W52, a tryptophan in a loop of the target, a DUF192 domain-containing protein, offered a binder both a broad aromatic face and a hydrogen-bond donor.

Target sequence: MEIVSAAGVVAFDVEIADTPARQAMGLMYRTELPERTGMLFPYSAPREITMWMRNTYIPLDMVFIRADGTVHRIAEMTEPHSEEIVASQGPVTAVLEIAGGAARRLGLKPGDKVQHPHFGTAAAR

Starting minibinder, 68 residues: DYYFEEEKETFKEIIEELYYELGVYDKEILKEILLNFVFQNYIDYESYIYKYLVKLAKDLVDEFIENL

Here is the predicted structure of the unmutated complex.
Amino acid sequence: MEIVSAAGVVAFDVEIADTPARQAMGLMYRTELPERTGMLFPYSAPREITMWMRNTYIPLDMVFIRADGTVHRIAEMTEPHSEEIVASQGPVTAVLEIAGGAARRLGLKPGDKVQHPHFGTAAAR
Amino acid sequence: DYYFEEEKETFKEIIEELYYELGVYDKEILKEILLNFVFQNYIDYESYIYKYLVKLAKDLVDEFIENL
């Protein structure tokens, strides 16, 4: 997966949460997440997506992505163990979770373009 | 009580995948993960429906472990 931003192109090695069980588990109980890795949560149709940090030991950045691969919103440095709802604030078809602070360090911003087959912006691999 | 049969089957499938494929064996951890699914899919429902689905999910984990 690549993200095209004003700062350049950033490549991520992502795990895909492509079953309900994998999505339900997410990154719960992980003790580390390397900066250029993450988990992609795909959804079949655009909708408001809500996330929380319950049972999540490490801080995360949550990147909410529209159907066309446009970054819609980034919730930075979500608090470990928090039960506060983090919402996409609009219809999206995916959430990318990465290490807390990585979005800022890598220069990712709303409006950036994600290259991945889920968005129709890259060929299936 | 016939309501929510589709949700009940979905919960059972999630519990089985967590246990047999993802290696989650602890009953309380199974509940916490399954409740994350309930939150993400049903939090916008009426409060009494959401609370019922939370209880159903917990009961199904208990039943699954007891019948192993």
């Amino acid at each position: 997966m690549e993200i095209v931003s004003a700062a350049g192109v950033v490549a991520f090695d992502v795990e895909i949460a492509d079953t309900p069980a994998r999505q339900a588990m997410g990154l719960m109980y992980r003790t580390e997440l390397p900066e250029r890795t993450g988990m992609l949560f795909p959804y079949s149709a655009p909708r408001e997506i809500t996330m929380w940090m319950r049972n999540t030991y490490i801080p995360l950045d949550m990147v909410f992505i529209r159907a066309d691969g446009t970054v819609h919103r980034i919730a930075e440095m979500t608090e470990p163990h928090s039960e506060e709802i983090v919402a996409s604030q609009g219809p999206v078809t995916a959430v990318l979770e990465i290490a807390g602070g990585a979005a800022r360090r890598l220069g990712l911003k709303p409006g950036d373009k994600v290259q991945h087959p889920h968005f129709g912006t890259a060929a299936a691999r | 009580d016939y309501y929510f049969e589709e949700e009940k089957e979905t919960f059972k499938e999630i519990i089985e995948e967590l246990y047999y494929e993802l290696g989650v064996y602890d009953k309380e951890i199974l509940k916490e993960i399954l409740l994350n699914f309930v939150f993400q899919n049903y939090i916008d429902y009426e409060s009494y429906i959401y609370k019922y689905l939370v209880k159903l999910a917990k009961d199904l984990v208990d039943e699954f472990i007891e019948n192993l």

The site joined W52 and neighboring loops to a short target helix running from P20 to M25. The binder's first helix lay against that helix, while its second reached across to the loops. All structures and outcomes here were computed predictions, not measurements. Each candidate was made from the best design so far, the incumbent, and compared with it.

The first candidate combined I33E, F37M and F39Y in the second helix, and its predicted binding fell far below the incumbent's. I33 had nestled against target A24, M25 and Y29, F37 against P20, and F39 against T50, M51, W52 and I85. No reliable bound arrangement emerged. Burying a charge at position 33 was a plausible cause, though the edits could not be separated.

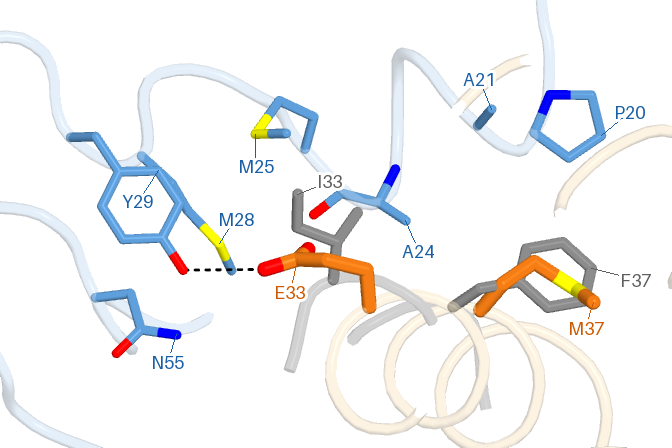
I33E and F37M near target P20, A24, M25 and Y29, with old side chains gray, new ones orange and target residues blue. These views use one predicted model apiece and draw its polar contacts as dashes; the discussion ignores those that don't recur across predictions.

The F39L variant showed essentially unchanged predicted binding and was set aside. Leucine kept the contact with target W52 but gave up T50, M51 and I85, while binder N36 gained packing against W52. A smaller hydrophobic side chain apparently sufficed here.

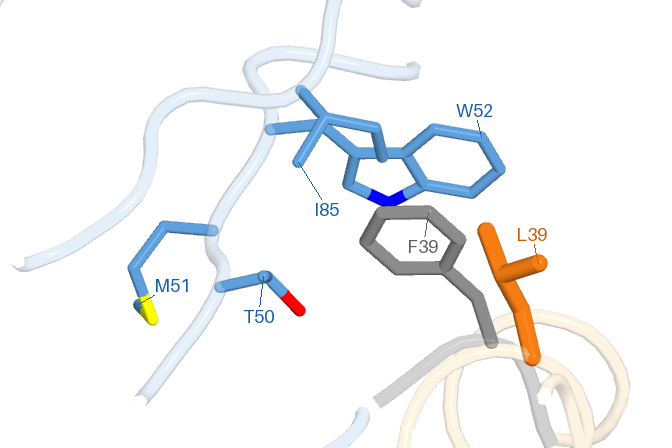
F39L beside target T50, M51, W52 and I85.

Together, E17Y, F37V and I43T made modelled binding much weaker. In the first helix, E17 had hydrogen-bonded to target T19 and formed a salt bridge with R22, a pairing unavailable to neutral tyrosine. Binder F37 had rested on target P20, and the loop residue I43 had grazed target T50. The candidate could not be placed with confidence, leaving the responsible edit unknown.

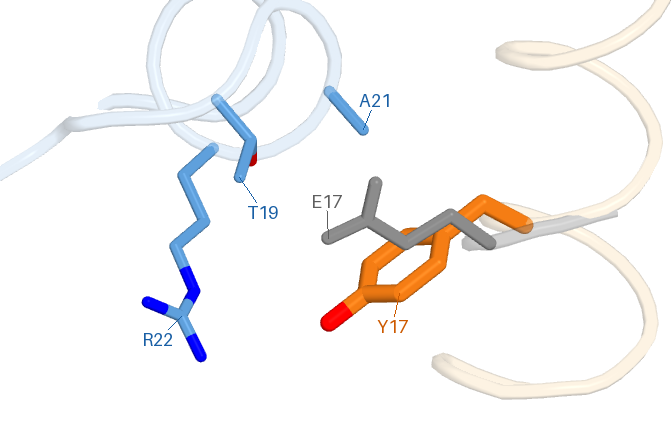
E17Y beside target T19, A21 and R22.

With F37H, predicted binding went up sharply, and this candidate became the incumbent. Phenylalanine had pressed against target P20, whereas histidine only brushed P20 and A24, and binder L22 lost its contact with target A21. These contacts did not explain the gain, although a smaller, more polar ring may have been easier to accommodate beside the target helix.

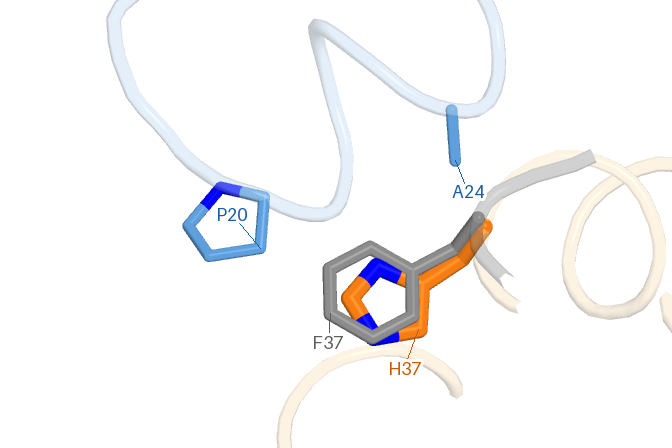
F37H beside target P20 and A24.

There was reason to expect that K58E made binding neither stronger nor weaker, and it was not kept. Neither lysine nor glutamate at this third-helix position held a contact with the target, so the charge reversal probably had little to act on.

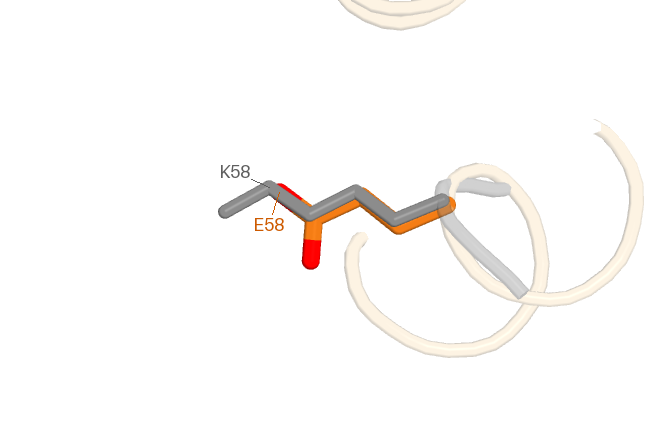
K58E, with no target residue near enough to draw.

With I29A, F39L and I43V in place, the modelled binder appeared to underperform the incumbent badly. Alanine lost isoleucine's contact with target Y29, leucine retained only W52, and valine no longer grazed T50. The binder shifted, gaining contacts with target A21 and W52 but losing the packing of its own I14 and the bond from E17 to target T19. Since F39L had been tolerated earlier, suspicion fell on the other truncations or their combined effect.

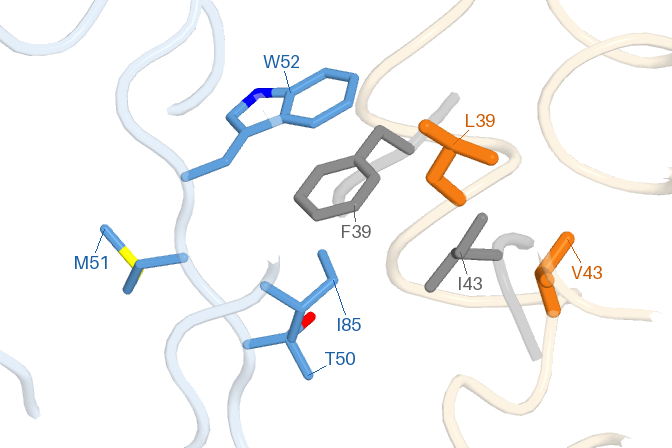
F39L and I43V near target T50, M51, W52 and I85.

The Q40E variant's predicted binding trailed the incumbent's by a wide margin. Glutamine, in the second helix, had lightly touched target Q23, A24 and M51, while glutamate brushed only Q23. The two side chains are nearly the same size, which suggested that the cost lay in bringing a negative charge into the interface without a good partner.

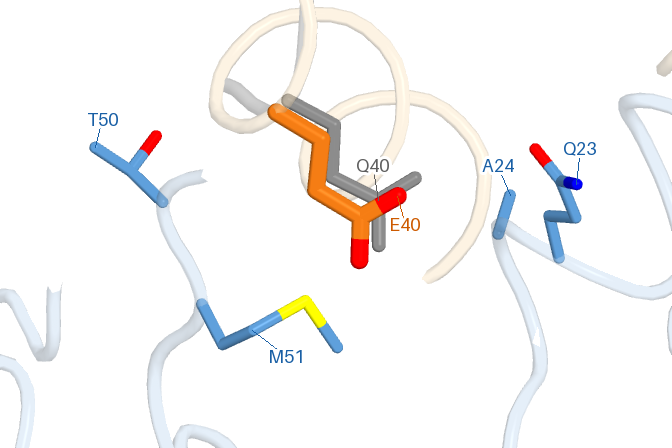
Q40E among target Q23, A24, T50 and M51.

The candidate carrying I29M, L34M and D44G showed better predicted binding and became the incumbent. In the second helix, M29 lay against target Y29 as isoleucine had, while position 34 and loop position 44 made no lasting target contact before or after. New packing appeared elsewhere, with binder L22, I33 and F39 meeting target A21, M28 and T50, respectively. The flexible methionines or the glycine may have let the binder settle more closely, but no single edit could be credited.

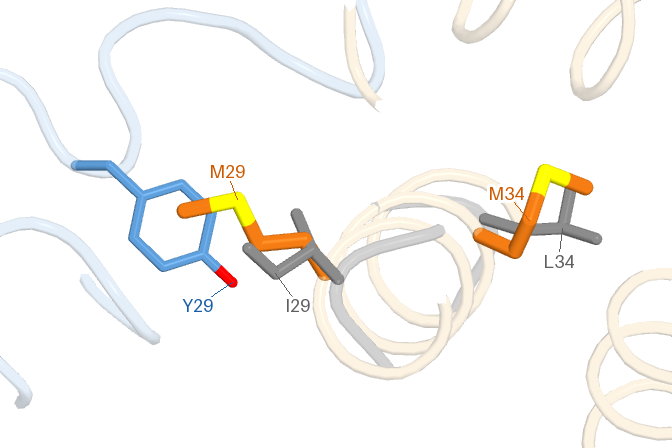
I29M and L34M, shown with target Y29.

The edits V24I, N36H and Q40E made computed binding weaker. In a binder loop, I24 met target M25 more fully than valine had. H36 preserved asparagine's hydrogen bond to the target's A24 backbone but exchanged the one to W52 for packing. Binder Q40 had by now bonded to the target's Q23 backbone, whereas E40 made only glancing contacts, and binder I33 lost target M28. The extra packing evidently did not repay these losses.

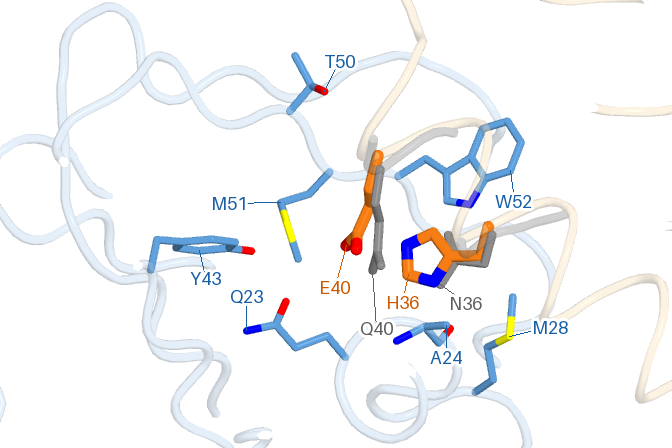
N36H and Q40E near target Q23, A24, M28 and W52.

When K58E was tried on the updated incumbent, predicted binding stayed put. Position 58 again held no target contact. Binder L35 gained packing against target R54 without evident benefit, and the edit was dropped.

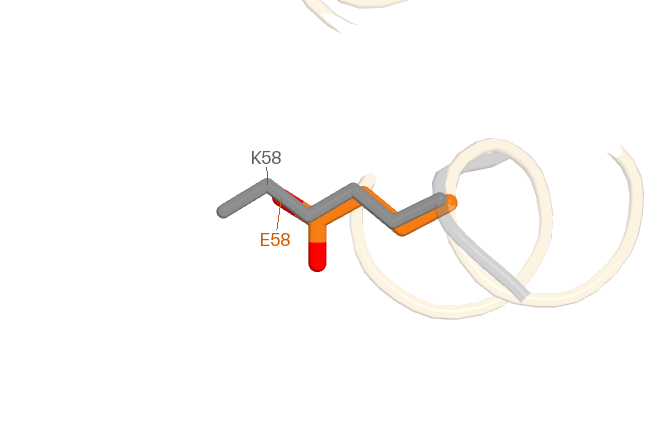
K58E, with no target residue within drawing range.

The combination of E17L, M29I and F39Y was expected to make binding far weaker. L17 still touched target A21 but could not hydrogen-bond to T19. I29 kept target Y29, while Y39 kept W52 and I85 but lost T50 and M51, perhaps because its hydroxyl fitted poorly. Binder I33 also parted from target M28. Any of these changes could have contributed.

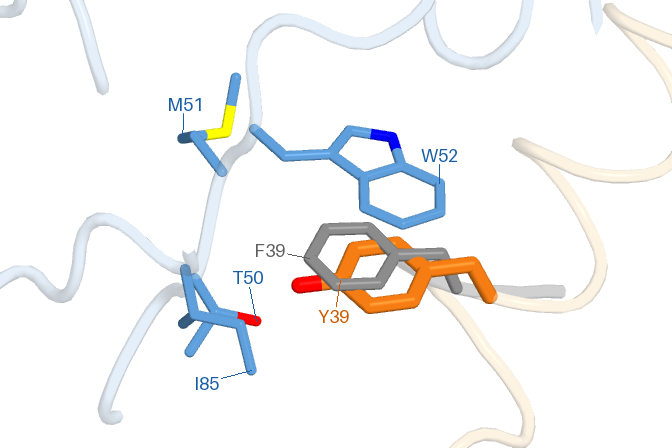
F39Y beside target T50, M51, W52 and I85.

With I14V, M29E and F39H in place, the binder was predicted to fall far short of the incumbent. The shorter V14 in the first helix held target A21 but lost P20, and E29 set a charge against target Y29. H39 retained only W52 of phenylalanine's target partners, and binder I33 lost target M28. The likely common thread was thinner hydrophobic coverage.

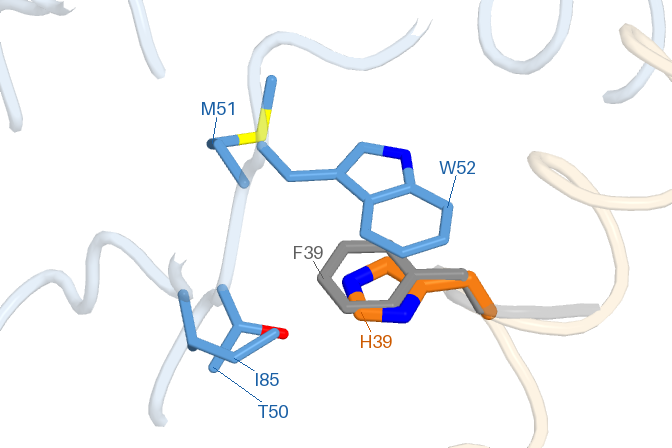
F39H beside target T50, M51, W52 and I85.

The E13D variant's modelled binding paralleled that of the incumbent, which stayed. The edit shortened a first-helix side chain while preserving its charge, and neither version engaged the target consistently.

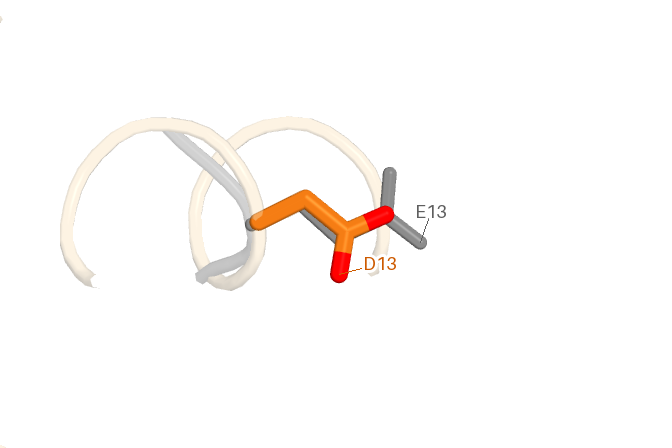
E13D, with no target residue close enough to show.

The E16R variant showed about the same predicted binding and was not adopted. Although next to E17 in the binder, position 16 made no stable target contact with either charge. Successive helical residues point about 100 degrees apart, so neighbors can have very different roles.

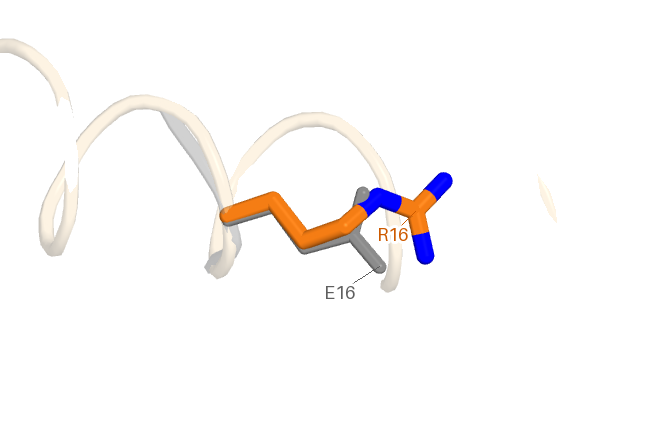
E16R, with no target residue near enough to appear.

M29L, E32Y and L35I, all in the second helix, made predicted binding much weaker. E32 had formed a salt bridge with target R54 and a hydrogen bond with N55, whereas tyrosine merely skimmed target M28, Y29 and N55. L29 still met target Y29 and I35 still grazed R54, but binder I33 lost both target M28 and Y29. Replacing the glutamate was the likeliest cause, though it was not tested alone.

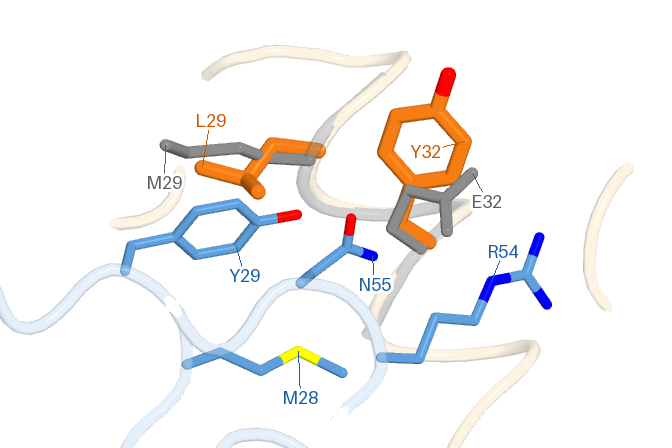
E32Y and M29L near target M28, Y29, R54 and N55.

With E17H, L22Q and E32W, computed binding went down steeply. The edits removed the glutamates bonded to target T19, R54 and N55, and put a polar amide where the first helix's L22 had covered target A21, R22 and M25. No dependable complex was predicted, so the new contacts could not be read.

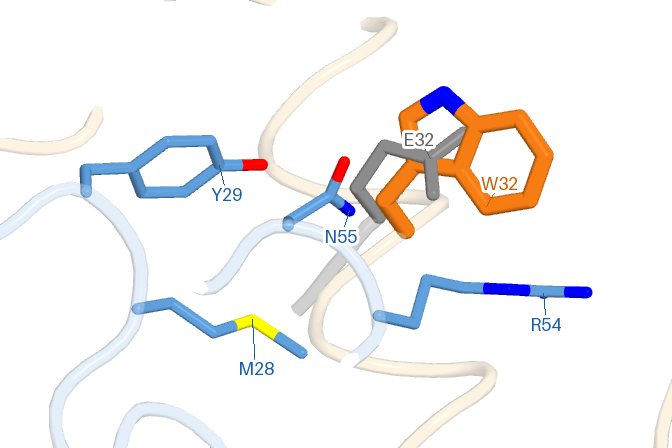
E32W near target M28, Y29, R54 and N55.

The best design overall carried I29M, L34M, F37H and D44G, and was predicted to bind far better than the start.

Final sequence: DYYFEEEKETFKEIIEELYYELGVYDKEMLKEIMLNHVFQNYIGYESYIYKYLVKLAKDLVDEFIENL

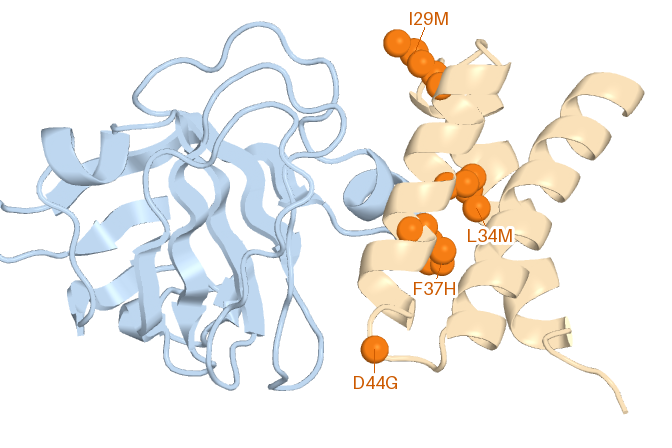
The whole final complex, with the target pale blue, the binder pale orange and side chains that differ from the start as orange spheres.

The predictions favored a hydrophobic face held by well-placed polar groups. Binder I14, L18, L22 and I33 covered the target helix, M29 and I33 met target Y29, and F39 lay against target W52 and its neighbors. Leucine was tolerated alone at position 39, while tyrosine and histidine appeared there only in much poorer combinations. Among the polar groups, the favored design kept glutamate at 17 for target T19, glutamate at 32 for R54 and N55, asparagine at 36 for W52 and the A24 backbone, and neutral glutamine at 40 for the Q23 backbone.

The clearest single-edit lessons from the predictions were to prefer histidine over phenylalanine at binder position 37 and to avoid glutamate at 40. More tentatively, the combined edits argued against shrinking or charging the hydrophobic face and against replacing the glutamates at 17 and 32. The edits at 13, 16 and 58, outside the interface, made little predicted difference.